Antibody Fv variants against the Montyvirus minor tail protein

The target was the minor tail protein from Montyvirus: MIRTALMNVGKLFEDRNKRVLDLFEQRLIDLAVDSRAQLSTAEADMRDASRNSGSKVKIEKAMEEYEIRKATIKVVDGLIGDLNAIMQRVHLGG

The starting Fv, with heavy and light chains each numbered sequentially, was: VH: QVQLQESGPGLVKPSETLSLTCTVSGFSVTSYAGHWVRQAPGKGLEWLGVINTRGTTAYNTPFTSRLTISVDTSKNQFSLKLSSVTAADTAVYYCARELLTEFDHWGQGTLVTVSS VL: EIVLTQSPDFQSVTPKEKVTITCRASQSIKLNLHWYQQKPDQSPKLLIKHASELESGIPSRFSGSGSGTDFTLTINSLEAEDAATYYCQQAYTVLATFGQGTKLEIK

Predicted complex (target, then binder):
């Protein structure tokens, strides 16, 4: 009875950790997709600012936003890649 | 048990809109990102786009002007619309679930033929 | 864009032999590569994830290796049911890219 209860508690912790990890992984995927959508918007805004012959300030702000989104995507993609590498080492060690 | 099933018309006329639905079970469309992948007859796999758990989408570059992916959480479905189709859009269309970048579950696929 | 190039495009193989399929990425993707098997008239099936991790239910004759730009799928003793087309998928970004495929046929 006590030994069975301890094994059940251990199983519950493993299952909870897997669910938490799955949630975290999905939030990273959500962020990667969101970042791509934001880059698309920034690219469109940069084209519109250039086409409208807008003020130098508007063009510079559009270009800055584009570069920020591009850099953000690089960071997010890198985090997903690093997580994949870490997850593989944990599974091999397990 | 995780399952995905594509449904929709198998024949679409040129210039019209191809519309497909992926019905899922064993998981929620609010918990995992959904993808569309197609395969022209005798050709390789071509990724089309993704919808994340918040409903945000991203599309493969050639399709950004023609492709819409959407979700219906009450029906546990996500859908694809591809406008202005031509014969080049004839393919088997798959929906798939993403875990962390890998597609661990796929639908059976549905052939859509674009023909007059 | 990350381009994946598989080699060979086609291979005719004798049962029980070792088969090696390669996938080369146009830039480093670290360990972020998946392998899929597609039998005729079937949907793709995940074989190997994260370069070398065997998916549950996949026979142990399948293995994967590599990192960076060069990746290998190995079938150590080919069975008749392994006749299929094999695809690599880059996993460095959420925006998937597939290799062109490698078709294996049994002699």

However plausible they look, the structures and binding effects described here were all predicted, and none was measured.

The first design changed T to D at heavy position 57 and A to Q at heavy position 58. It underperformed the starting Fv in silico. Both original CDR-H2 residues had only grazed the target, T57 near V33 and A37, and A58 near V33 and R36. The variant could not be placed reliably, so no new contacts were available to explain the loss.

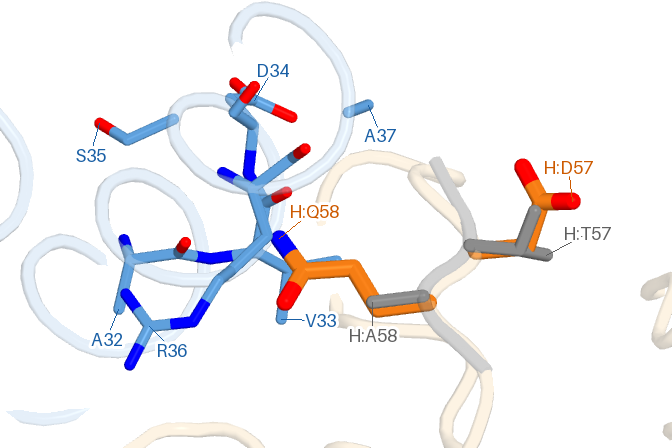
Heavy T to D at 57 and A to Q at 58, overlaid on the earlier pose near target V33, R36 and A37, with old side chains gray, new ones orange and target residues blue. In every panel, a dashed line is a polar contact in that particular model; the text counts only contacts that most of the models share.

With E to S at heavy position 98 and N to A at light position 32, the modelled interface improved greatly, and this design became the running best. Heavy S98 kept the backbone hydrogen bond to target Q26 but gave up packing against I29. Light A32 rested against target N84 instead of hydrogen bonding to it, while the backbone of light A91 gained a bond to N84. Heavy A58 also reached target R36, and light H50 reached M87. Smaller side chains may have let the loops settle closer, though neither substitution was tested alone.

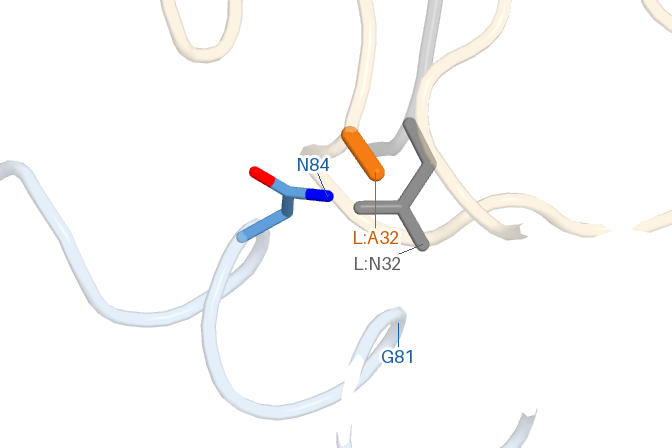
Light N to A at 32, with target G81 and N84.

Changing V to F at heavy position 50 and H to M at light position 50 made the modelled interface deteriorate sharply. Heavy V50 had lain against target V33, and light H50 against N84 and M87. No dependable pose emerged afterwards. The phenyl ring may have been too bulky, or methionine a poor substitute for the flat, polar histidine.

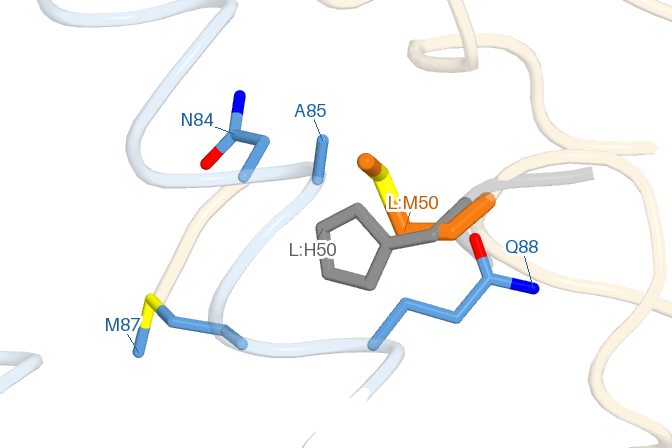
Light H to M at 50, with target N84, A85, M87 and Q88.

The next design carried R to D at heavy position 54 and E to A at light position 53, and it underperformed the running best in silico by a wide margin. Heavy R54 had formed salt bridges with target D30 and D34, and light E53 a hydrogen bond with H91. The variant's placement was uncertain, but repulsion between the new aspartate and the two target acids is a reasonable inference.

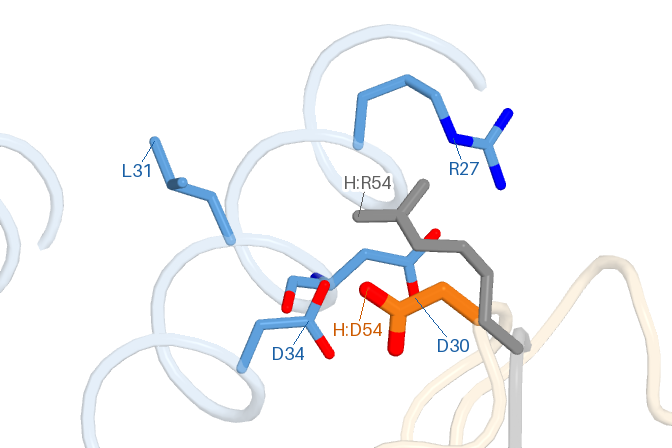
Heavy R to D at 54, overlaid on the earlier pose near target R27, D30 and D34.

Substituting L to F at heavy position 100 and A to G at light position 91 left the design about level with the running best in silico. In CDR-H3, F100 kept the leucine's contacts with target E25, I29, L83 and N84 and added L28 and I80. Light G91 lost the backbone bond to target N84, and heavy Y32 its bond to D22. Gains and losses may have cancelled, and neither substitution was kept.

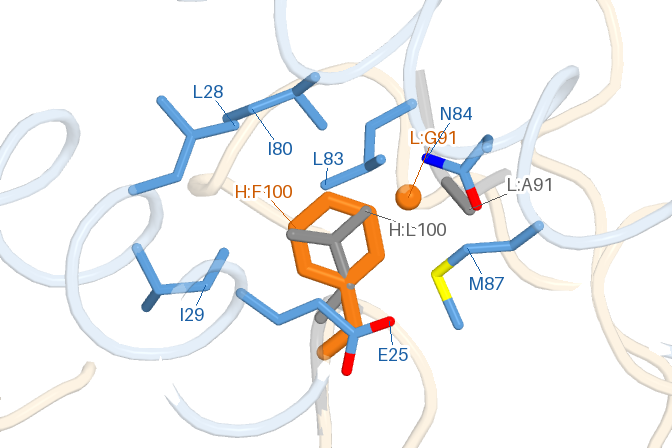
Heavy L to F at 100 and light A to G at 91, with target L28, I29, I80, L83 and N84.

The modelled interface deteriorated after N to G at heavy position 52 and L to I at light position 31. Heavy N52 had hydrogen bonded to target D34 and the backbone of D30 while packing against D30 and V33, whereas glycine hardly reached the helix. Heavy Y32 and A33 also lost their contacts with target Q26. Light I31 still met target A85 and Q88 and added N84, so the missing asparagine seems the likelier cause.

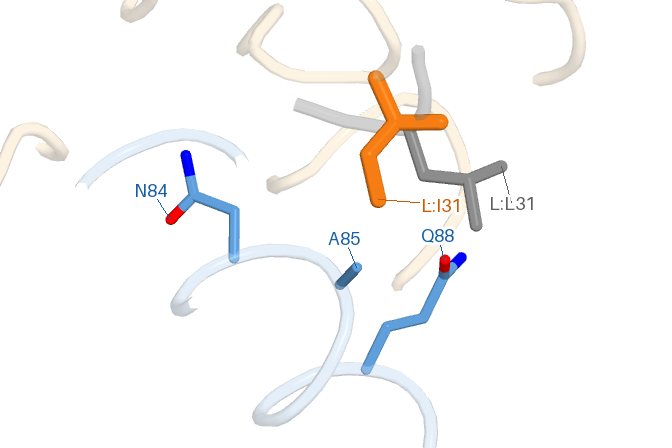
Light L to I at 31, with target N84, A85 and Q88.

A design with Y to S at heavy position 32 and V to Y at heavy position 50 heavily underperformed in silico. Heavy Y32 had bonded to target D22 and leaned on Q26, and heavy V50 had met V33. The Fv now sat differently, and neither new residue held a consistent contact. Both aromatic replacements at heavy 50 had thus accompanied large losses, suggesting limited room there, although each came with a second substitution.

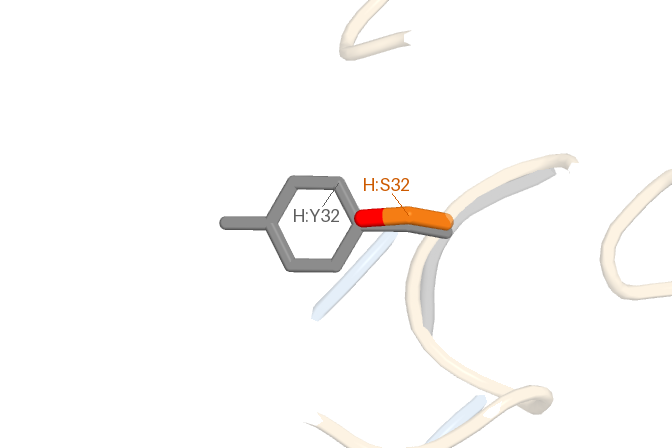
Heavy Y to S at 32, with the earlier binder overlaid on the variant's pose and no target residue near enough to draw.

Pairing T to H at heavy position 101 with Y to L at light position 92 made little difference in silico. Heavy H101 packed against target I29, which threonine had only brushed, and light L92 met D77 where tyrosine had met G81. Heavy L99 and L100 gained packing, but heavy Y32 and A33 lost their hydrogen bonds to the target. The exchange appeared even, and it was not carried forward.

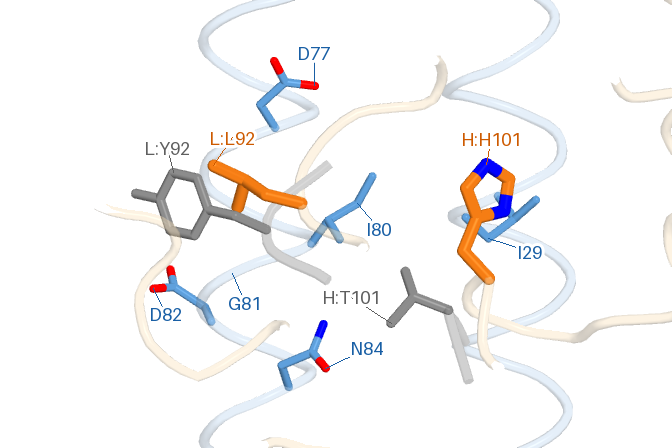
Heavy T to H at 101 and light Y to L at 92, with target I29, D77, I80 and G81.

In CDR-L3, Y to F at light position 92 and T to M at light position 93 gave much the same computed result as the running best, which was retained. F92 still lay against target G81, and M93 against D77. Neither original hydroxyl group seemed essential to these packing contacts.

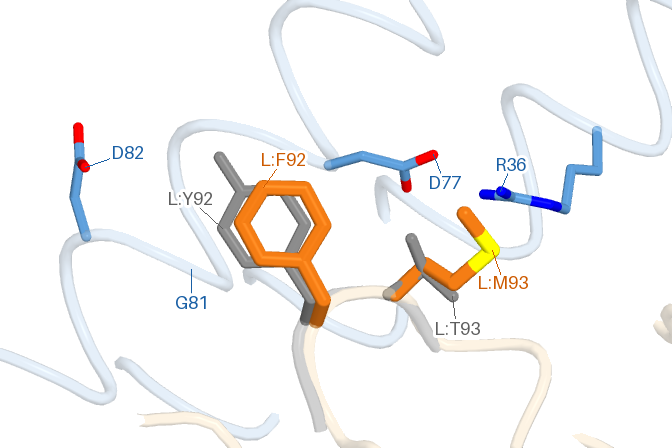
Light Y to F at 92 and T to M at 93, with target R36, D77, G81 and D82.

The modelled interface held steady with R to H at heavy position 54 and K to Q at light position 30, and the pair was not adopted. Heavy H54 replaced the salt bridges with a hydrogen bond to target D34 and still packed against D30. Light Q30 lost the salt bridge to target D82. Arginine had also sat close to the like charge of target R27, so relief of that repulsion may have offset the lost attraction.

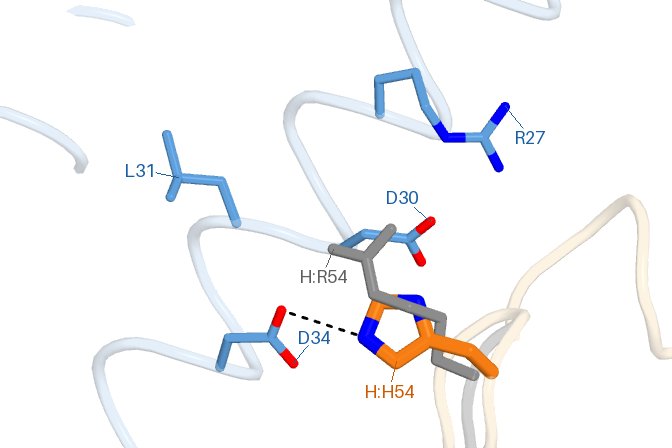
Heavy R to H at 54, with target R27, D30 and D34.

When A to Q at heavy position 58 was combined with T to R at light position 93, the design underperformed severely in silico. Heavy A58 had touched target R36, and light T93 had touched D77. The variant had no trustworthy pose, as in the other design with heavy Q58, which suggests that position needs a small residue. An arginine at light 93 might also have been repelled by target R36.

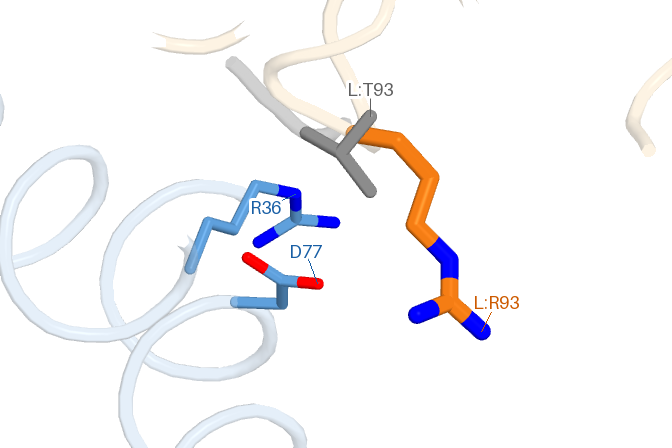
Light T to R at 93, overlaid on the earlier pose near target R36 and D77.

A design with H to K at light position 34 and E to V at light position 53 outperformed the running best in silico and replaced it. Light K34 hydrogen bonded to target N84, which histidine had scarcely reached. Light V53 traded a hydrogen bond with target H91 for packing against Q88 and H91, and light H50 gained contacts with Q88. These gains apparently outweighed the loss of the light A91 bond to N84 and of some packing against target R36, but the two substitutions could not be credited separately.

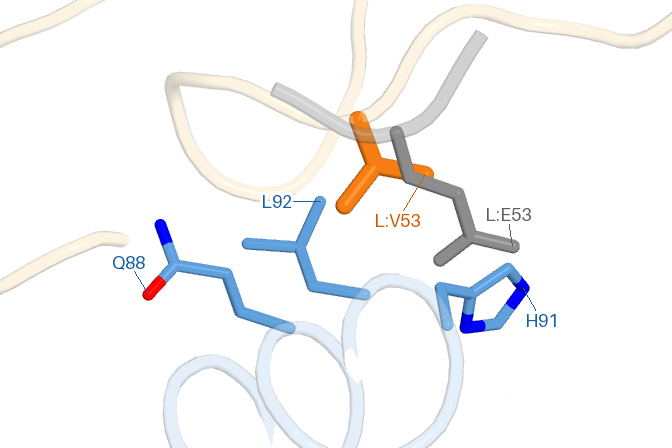
Light E to V at 53, with target Q88, H91 and L92.

Next came L to K at heavy position 99 and A to G at light position 91. The modelled interface improved, and both passed into the running best. Heavy L99 had sat loosely beside target D22 and E25, whereas lysine formed salt bridges with both and a backbone hydrogen bond to Q26. Light 91 made only marginal contact before and after. Matching the acidic patch is the more evident explanation, although the glycine may have contributed.

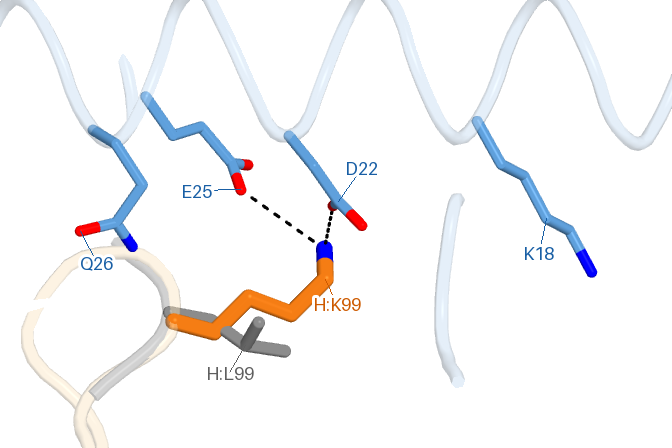
Heavy L to K at 99, with target K18, D22, E25 and Q26.

After L to P at light position 31 and S to A at light position 52, performance in silico was essentially unchanged, and the running best stood. Light P31 packed against target N84 and A85, where leucine had covered A85 and Q88. Light A52 could not make the serine's hydrogen bond to target Q88, so that bond appeared dispensable here.

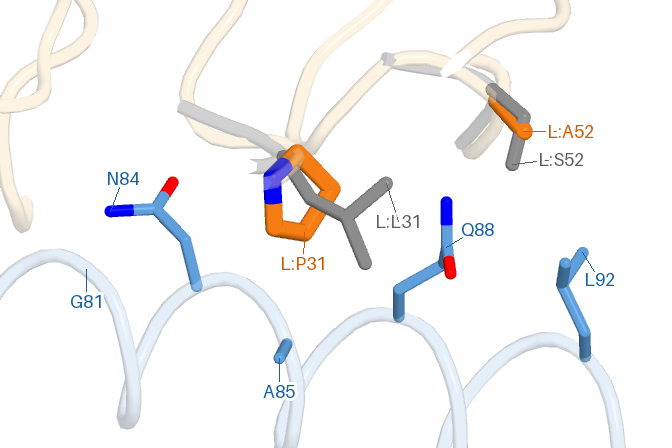
Light L to P at 31 and S to A at 52, with target N84, A85, Q88 and L92.

With K to M at heavy position 99 and V to Q at light position 94, the modelled interface deteriorated. Heavy M99 touched target D22 but lost the salt bridges and the backbone bond to Q26. Light V94 had covered target I29, A32 and V33, while glutamine merely skimmed R36. The result fitted a preference for positive charge at heavy 99, though the lost hydrophobic packing could matter as much.

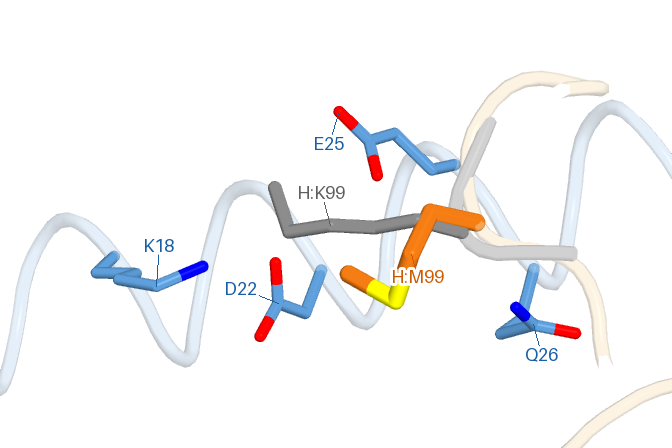
Heavy K to M at 99, with target K18, D22, E25 and Q26.

The design with Y to F at heavy position 32 and S to D at light position 56 roughly matched the running best in silico and did not displace it. Heavy F32 packed against target D22 and Q26 without the hydrogen bond to D22, suggesting that the ring mattered more than its hydroxyl. Light 56 had no lasting target contact in either form.

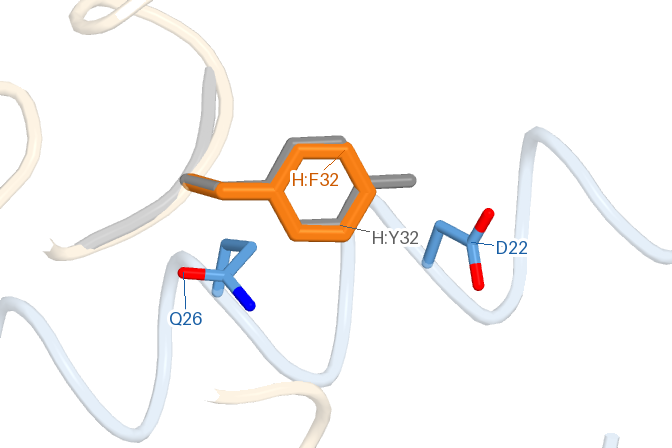
Heavy Y to F at 32, with target D22 and Q26.

Changing T to N at heavy position 30 and K to L at light position 30 left the modelled interface about as good as before, and neither was kept. Heavy 30 stayed at the fringe near target R27. Light L30 still packed against target G81 but lost the salt bridge to D82, which again seemed to contribute little.

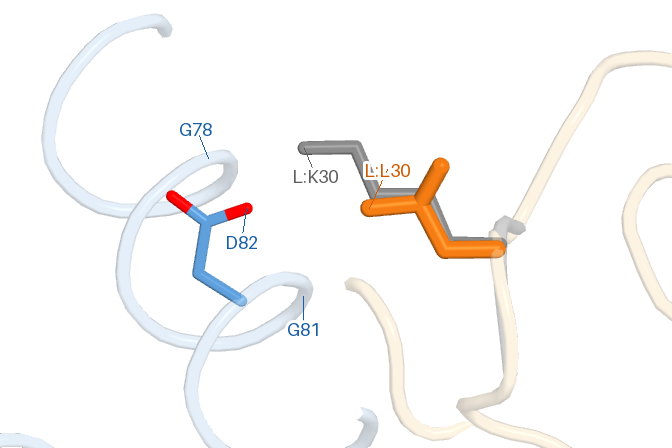
Light K to L at 30, with target G78, G81 and D82.

The best design overall carried heavy S98 and K99 with light A32, K34, V53 and G91. It far outperformed the starting Fv in silico, and its interface was predicted with confidence. Its sequence was: VH: QVQLQESGPGLVKPSETLSLTCTVSGFSVTSYAGHWVRQAPGKGLEWLGVINTRGTTAYNTPFTSRLTISVDTSKNQFSLKLSSVTAADTAVYYCARSKLTEFDHWGQGTLVTVSS VL: EIVLTQSPDFQSVTPKEKVTITCRASQSIKLALKWYQQKPDQSPKLLIKHASVLESGIPSRFSGSGSGTDFTLTINSLEAEDAATYYCQQGYTVLATFGQGTKLEIK

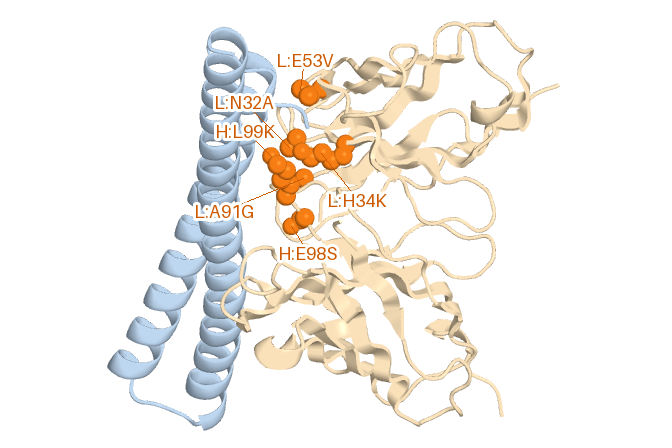
The whole final complex, with the target pale blue, the binder pale orange and side chains that differ from the start as orange spheres.

Along the target helix running through D22 to A37, the predictions favored partners for the acidic side chains: lysine at heavy 99 for D22 and E25, and hydrogen bonding from heavy N52, T53 and T56 for D30 and D34, supported by arginine or histidine at heavy 54. They also favored an aromatic ring at heavy 32 against target Q26, compact hydrophobic residues at heavy 50 and light 94 around V33, and leucine or phenylalanine at heavy 100 spanning I29 and L83. Around target N84 and Q88, the preferred set was a small residue at light 32, lysine at light 34, histidine at light 50 and valine at light 53, together with serine at heavy 98 across the site. Light 30, 52, 56 and 92 appeared tolerant of the replacements tried.

The predictions argued against aromatic bulk at heavy 50, glycine at heavy 52, an acid at heavy 54, glutamine at heavy 58, and giving up the charge at heavy 99 along with the hydrophobic contact at light 94. Because substitutions were always made in pairs, each preference at a single position remains an inference.